Biochemist: The target is an ABM domain-containing protein from Actinomycetes.

Target sequence: MTNSTSAAVPNTPVVPDVDVPVTVINTMSVPAAQRDLFLQRWRDSAQYMAAAPGFRRTRMFQAVGEAAEAVFVNVGDWDSGTSLRNALGTPEWRELTLRIQNDLDLTARPMIYHLALELAPGDVLSR

Starting minibinder: SEKNMTTINSLLWHIEVGETDEEVARSQGEDVLKLLKKKGASEEELQYVREQVDEIAKAIAAANQ

Folding the sequences together gives this model.
């Protein structure tokens, strides 16, 4: 997205065309009754992603507890913004996306991130 | 509604992130409209989608020259 589209699509990030790793974090929910179908459909999307060039890993986290909605966070790692764009810009991904939306009452809020800070046991931050 | 707008923005995200061809983006916008009509989206919501797809498609065209 360029500056000429600043008012066009609120909260829609532009995928940077850079050679650095990116992470997609997608916060999702479905009615609790649809939890199993959601995970079944997402497996198809995950299997597609696993075969795409530049895919690194995806993890699906389900919120603990019971509620009327089942809540998930998916964390998907990619080699680059270009690899992500190439994977999402295919007829196969479009069909998978439409199928999930057609079959489920899914709410999803995806966003793309760069790693800004990482600290592991024993690390000492300099400066 | 807020839930409908969240779904709309997610679908538009997929078009904007992945598409590099103006006509393909417009075709995907038509598929999104068909889905939203079946799910009972209001005319205001459908018009918002048309406007956003047009802006995405124009941005793609501008990026291509």
């Amino acid at each position: 997205m360029t500056n000429s589209t600043s008012a066009a699509v609120p909260n829609t990030p532009v995928v940077p065309d850079v050679d650095v790793p990116v992470t997609v974090i997608n916060t999702m929910s479905v009615p609790a009754a649809q939890r199993d179908l959601f995970l079944q459909r997402w497996r198809d999307s995950a299997q597609y992603m696993a075969a795409a060039p530049g895919f690194r890993r995806t993890r699906m986290f389900q919120a603990v507890g019971e509620a009327a909605e089942a809540v998930f966070v998916n964390v998907g790692d990619w080699d680059s913004g270009t690899s992500l764009r190439n994977a999402l810009g295919t007829p196969e991904w479009r069909e998978l996306t439409l199928r999930i939306q057609n079959d489920l009452d899914l709410t999803a809020r995806p966003m793309i991130y760069h790693l800004a800070l990482e600290l592991a046991p024993g690390d000492v931050l300099s400066r | 509604s807020e839930k409908n707008m969240t779904t709309i923005n997610s679908l538009l995200w997929h078009i904007e992130v992945g598409e590099t061809d103006e006509e393909v983006a417009r075709s995907q916008g038509e598929d999104v409209l068909k889905l939203l009509k079946k799910k009972g989206a209001s005319e205001e919501e459908l018009q918002y989608v048309r406007e956003q797809v047009d802006e995405i498609a124009k941005a793609i065209a501008a990026a291509n020259q």

Structural biologist: Every structure here, and every gain, loss or neutral effect, is a computational estimate rather than a measurement.

Biochemist: Binder A57, in helix 3, makes no lasting contact with the target. How does A57L affect affinity?

Structural biologist: Predicted affinity decreases. The leucine doesn't engage the target either. Elsewhere, contacts rearrange and binder E19 loses its salt bridge to target R94, but nothing local explains why. The starting design remains our template for further mutations.

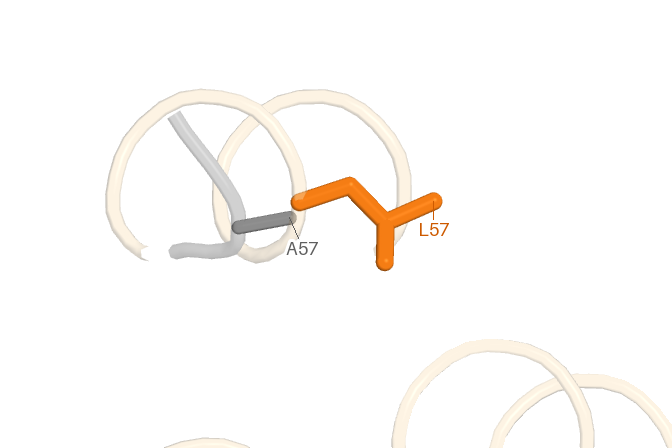
A57L, with no target residue near enough to draw; close-ups show old side chains in gray, new ones in orange and target residues in blue. Each close-up shows one of several predicted models, with close polar atoms joined by dashes; the text follows the consensus of the predictions, so the two can differ.

Biochemist: Binder S27, in helix 2, also lacks a stable partner. Would you expect S27E to help?

Structural biologist: No, modelled engagement seems unaffected. The glutamate finds no partner either, so we keep serine.

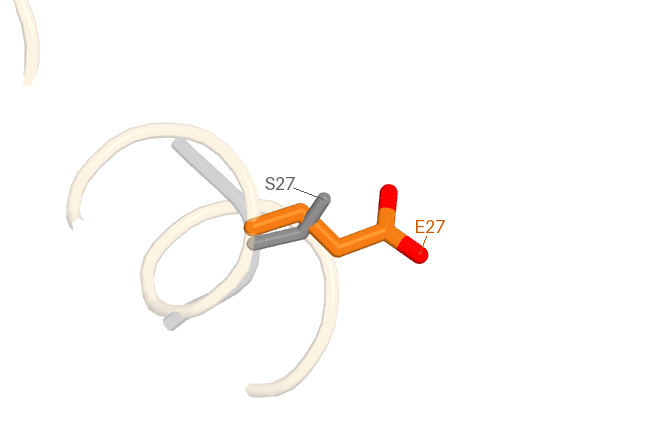
S27E, with no target residue within drawing range.

Biochemist: Binder T7, in helix 1, hydrogen-bonds to the backbone of target L106, and Q28, in helix 2, rests against target R94. Is T7A/Q28W worth pursuing?

Structural biologist: Yes, it is predicted to bind far better and becomes the template. The alanine only grazes target Q101 and L106, while the tryptophan lies against target R94 and T97. R94 loses binder E19 but gains hydrogen bonds from binder S27 and a salt bridge with D31. An aromatic ring suits arginine's flat, charged group, which may contribute, though neither mutation is tried alone.

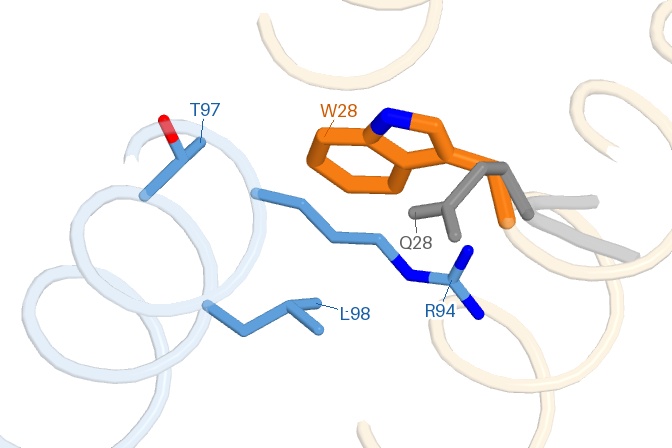
Q28W beside target R94, T97 and L98.

Biochemist: Binder E16, in helix 1, brushes target P13, while D31 pairs with target R94 and touches L98. Is E16M/D31Y likely to strengthen binding?

Structural biologist: No, it probably weakens it greatly. The methionine just reaches target R94, and the tyrosine keeps L98 but cannot form the salt bridge. The binder repositions, and its H14 loses target W93. Removing the charge pair is a plausible cause, but the methionine could share responsibility.

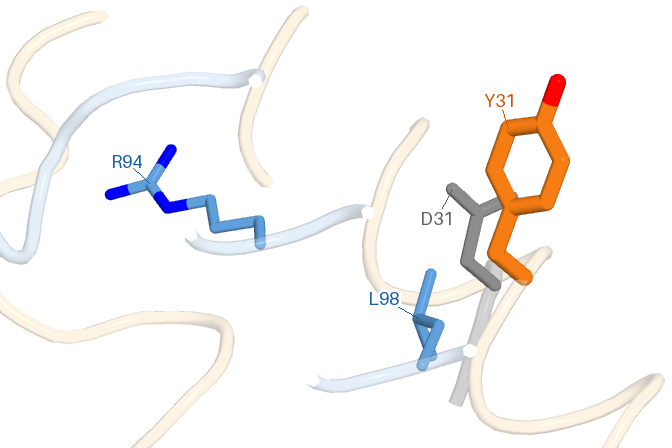
D31Y with target R94 and L98.

Biochemist: Binder N9, in helix 1, has no persistent contact. What does N9Q do to affinity?

Structural biologist: Nothing discernible in the prediction. The longer amide only skims target V9 and P10, apparently too lightly to matter.

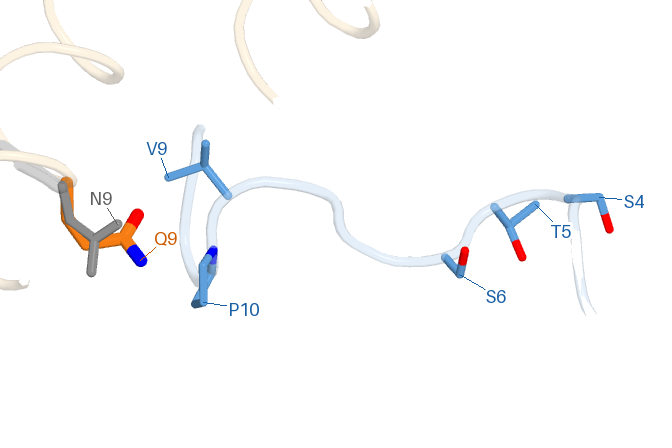
N9Q near target S4, T5, S6, V9 and P10.

Biochemist: Binder V17, in helix 1, nestles against target L84, L88 and I112. Should V17A help engagement?

Structural biologist: No, it should hinder it. Alanine hardly reaches target V15, R85 and L88, and binder W13 slips off target V24 and I112. The smaller side chain probably leaves this hydrophobic patch underfilled.

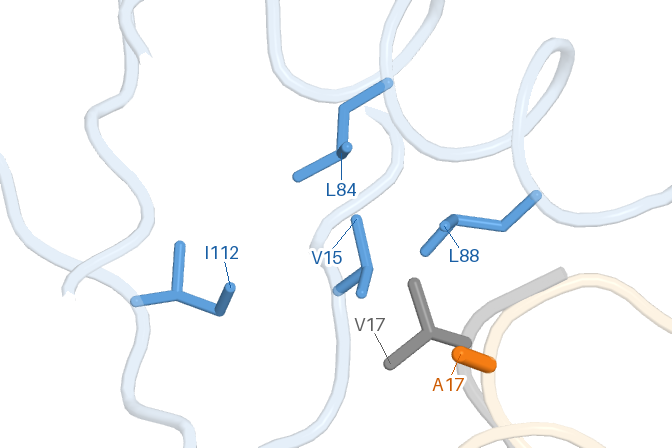
V17A among target V15, L84, L88 and I112.

Biochemist: Back to the unengaged binder N9: is N9H worth pursuing?

Structural biologist: Not for binding, which is predicted to be unchanged. Histidine makes no lasting contact, so this position seems to contribute little with any of the residues tried.

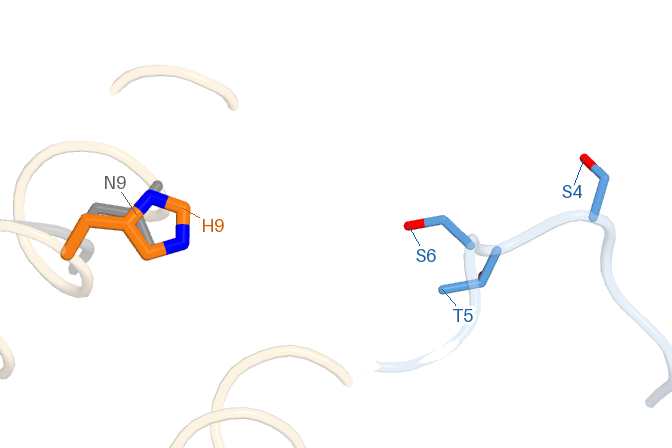
N9H near target S4, T5 and S6.

Biochemist: Binder T6, in helix 1, lies against target T107 and R109 and hydrogen-bonds to R109. Is T6I likely to strengthen binding?

Structural biologist: Yes, likely, and the template takes it on. Isoleucine gives up the hydrogen bond but touches both residues. Its larger hydrophobic surface may cover the nonpolar parts of that target strand better.

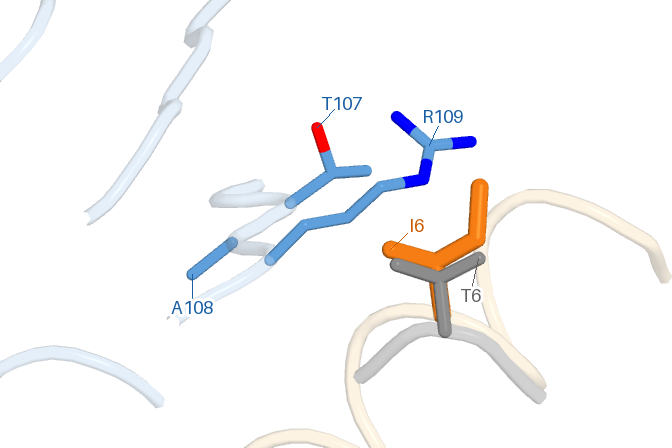
T6I against target T107, A108 and R109.

Biochemist: Binder E16 now touches target V14, and E19, in the loop after helix 1, grazes target R85, L88 and G89. How does E16R/E19A affect affinity?

Structural biologist: Computed affinity increases, so both mutations join the template. The arginine lies against target P13, and the alanine has no regular partner. The proline contact or the removal of two negative charges might help, but we can't separate the effects.

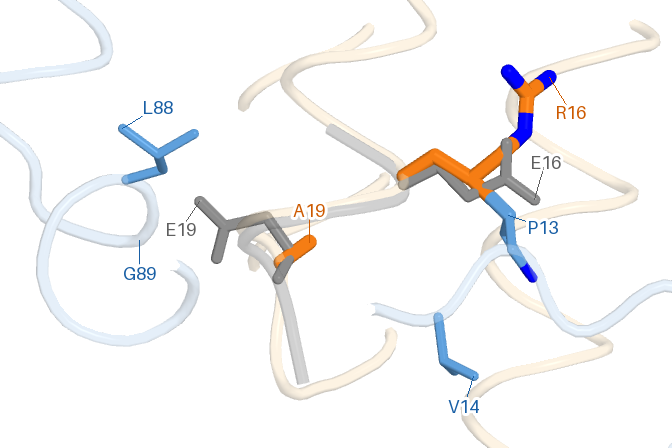
E16R/E19A with target P13, V14, L88 and G89.

Biochemist: Binder S27 hydrogen-bonds to target R94 in this template. Would you expect S27G to help?

Structural biologist: No, predicted engagement is about the same. Glycine bonds to R94 through its backbone, which suggests the hydroxyl is dispensable.

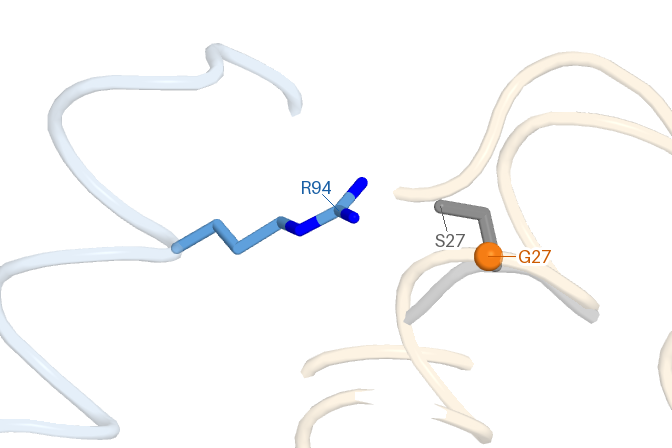
S27G beside target R94.

Biochemist: Binder R16 rests on target P13. Is R16K worth pursuing?

Structural biologist: Not for binding; the model shows no real change. Lysine hydrogen-bonds to the backbone of target P10 instead. Either long, positive side chain seems acceptable along this loop, and arginine stays.

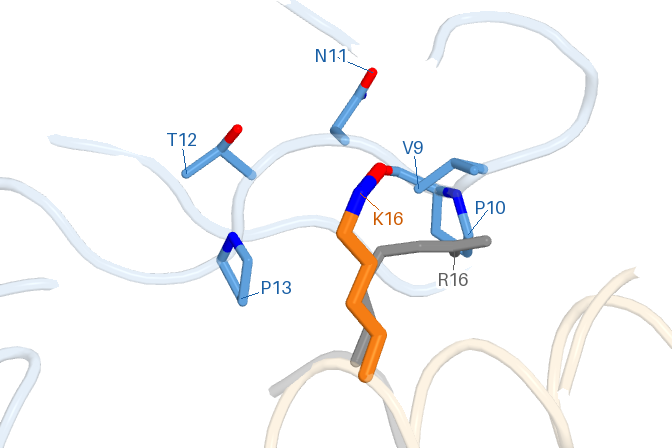
R16K alongside target residues V9 through P13.

Biochemist: Binder A59, in helix 3, lightly touches target V9, P10 and T12. Is A59L likely to strengthen binding?

Structural biologist: No, it's probably neutral. Leucine merely brushes target N11, so the added bulk seems to bury little surface.

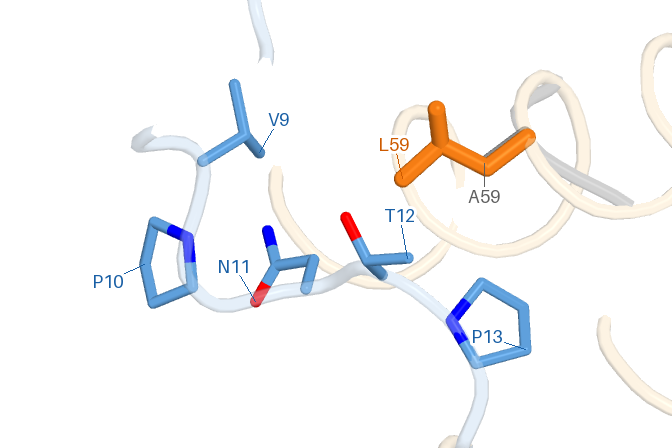
A59L alongside target residues V9 through P13.

Biochemist: Binder G18, ending helix 1, skims target R85, L88 and G89, and S27 bonds to target R94. What is the effect of G18Y/S27L?

Structural biologist: Predicted affinity drops sharply. The tyrosine contacts target L88, W93 and P110, but the binder sits differently. The leucine loses the hydrogen bond to R94, binder K3 leaves target E69 and T107, and binder I6 leaves target R109. The ring may not fit the original arrangement, though the leucine could also matter.

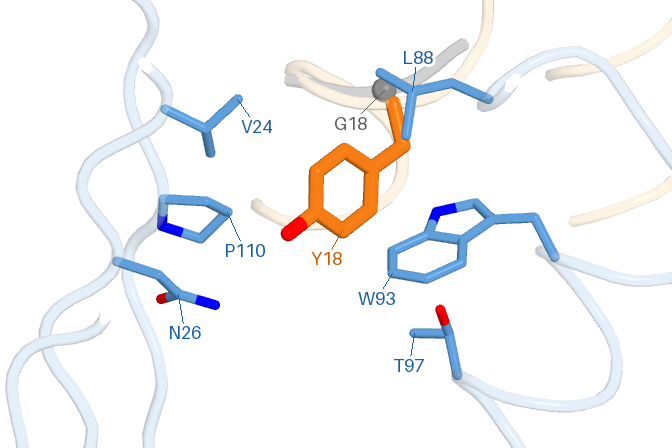
G18Y, with the old binder superimposed on the new pose, among target V24, N26, L88, W93, T97 and P110.

Biochemist: Binder V17 sits against target V15 and L88, and V32, in helix 2, just reaches target L98. Should V17Y/V32R help engagement?

Structural biologist: No, it should hinder it severely. The tyrosine keeps both partners and adds target I112, while the arginine touches L98 and hydrogen-bonds to target T97. These added contacts don't explain the loss. Crowding or a buried charge is possible, but neither mutation can be singled out.

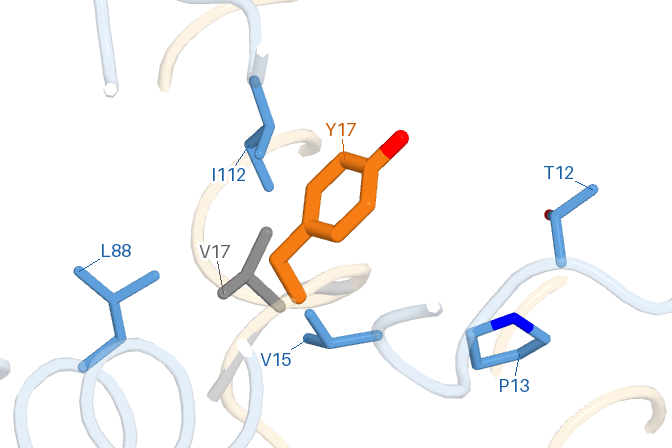
V17Y among target T12, P13, V15, L88 and I112.

Biochemist: Neither binder N4, in helix 1, nor Q47, in helix 3, holds on to the target. Is N4R/Q47E worth pursuing?

Structural biologist: Not for binding, which is computed to stay level. Neither new charge finds a target partner.

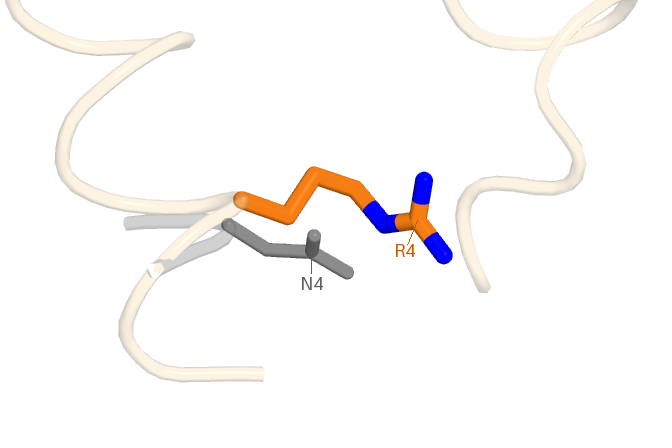
N4R, with no target residue close enough to show.

Biochemist: Binder A7 grazes target Q101 and L106. Is A7V likely to strengthen binding?

Structural biologist: No, probably neutral. Valine meets target Q101 more fully, while binder K3 loses its salt bridge to target E69. The changes may offset each other, and we keep alanine.

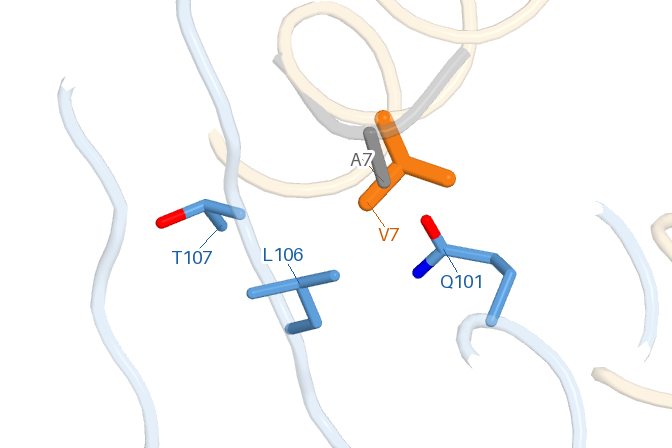
A7V beside target Q101, L106 and T107.

Biochemist: Binder K39, in helix 2, hydrogen-bonds to the backbone of target Q101 and L104. With that same change at the lightly engaged A7, how does A7V/K39A affect affinity?

Structural biologist: Modelled affinity decreases. Valine again meets target Q101, but A39 loses both bonds. Since A7V alone is neutral, K39A is the likely cause. Lysine's positive tip suits the carbonyls exposed where this target helix ends.

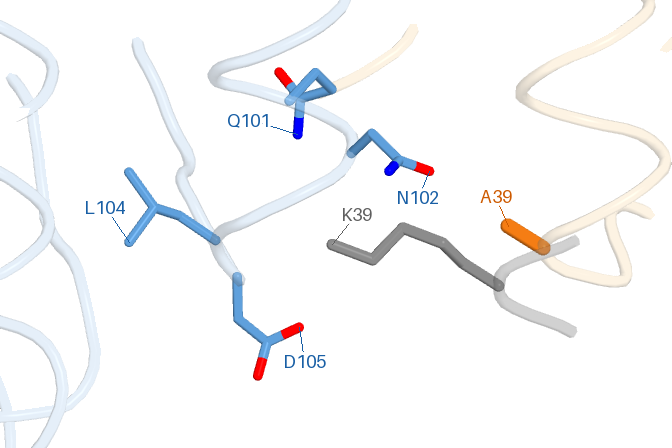
K39A with target Q101, N102, L104 and D105.

Biochemist: Binder A7 only skims target Q101 and L106, while K38, in helix 2, hydrogen-bonds to target N102. Would you expect A7L/K38G to help?

Structural biologist: No, it should hinder engagement. Leucine touches Q101, glycine loses the N102 bond, and binder K3 leaves target E69 and T107. Glycine may loosen the helix, or leucine may displace the binder's N-terminal end; this variant can't distinguish them.

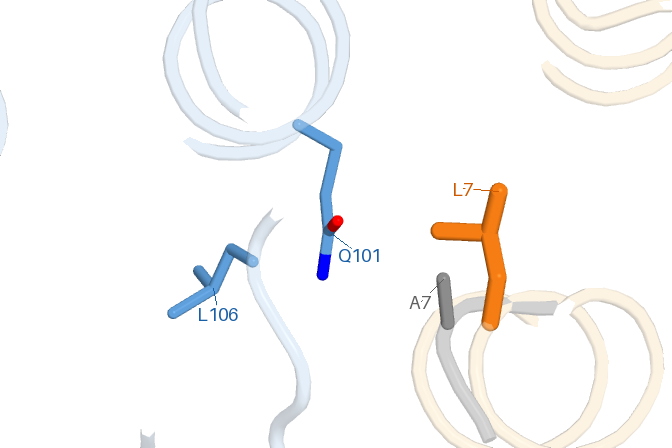
A7L beside target Q101 and L106.

Biochemist: Which design is best overall?

Structural biologist: The template carrying T6I/T7A/E16R/E19A/Q28W. It is predicted to bind far better than the start, with a confidently modelled interface.

Final sequence: SEKNMIAINSLLWHIRVGATDEEVARSWGEDVLKLLKKKGASEEELQYVREQVDEIAKAIAAANQ

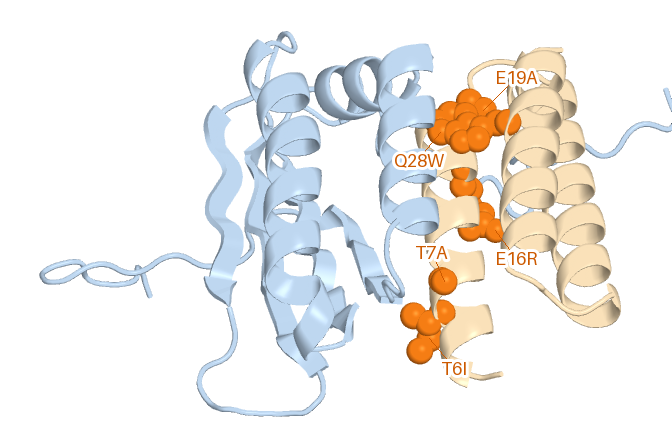
The final complex, with the target pale blue, the binder pale orange and side chains that differ from the start as orange spheres.

Biochemist: So what does this target want from a binder?

Structural biologist: On binder helix 1, the predictions favor hydrophobic side chains of fitting size: I6 against target T107 and R109, W13 against target V24, L88, P110 and I112, and V17 against target V15 and L88. Binder H14 bonds to target W93, although neither it nor W13 is varied. Position 16 accepts arginine or lysine, and alanine suffices at 7 and 19.

On helix 2, they favor aromatic W28 and acidic D31 around target R94. Binder L35 covers target L98, Q101 and N102, with K38 bonding to N102 and K39, the better-supported lysine, to the nearby target backbone.

They argue against shrinking binder V17, removing K39 or placing leucine at 57. Tyrosines at 17, 18 or 31 and glycine at 38 also merit caution, though each appears only alongside another mutation. The substitutions tried at binder positions 4, 9, 47 and 59 offer no predicted gain.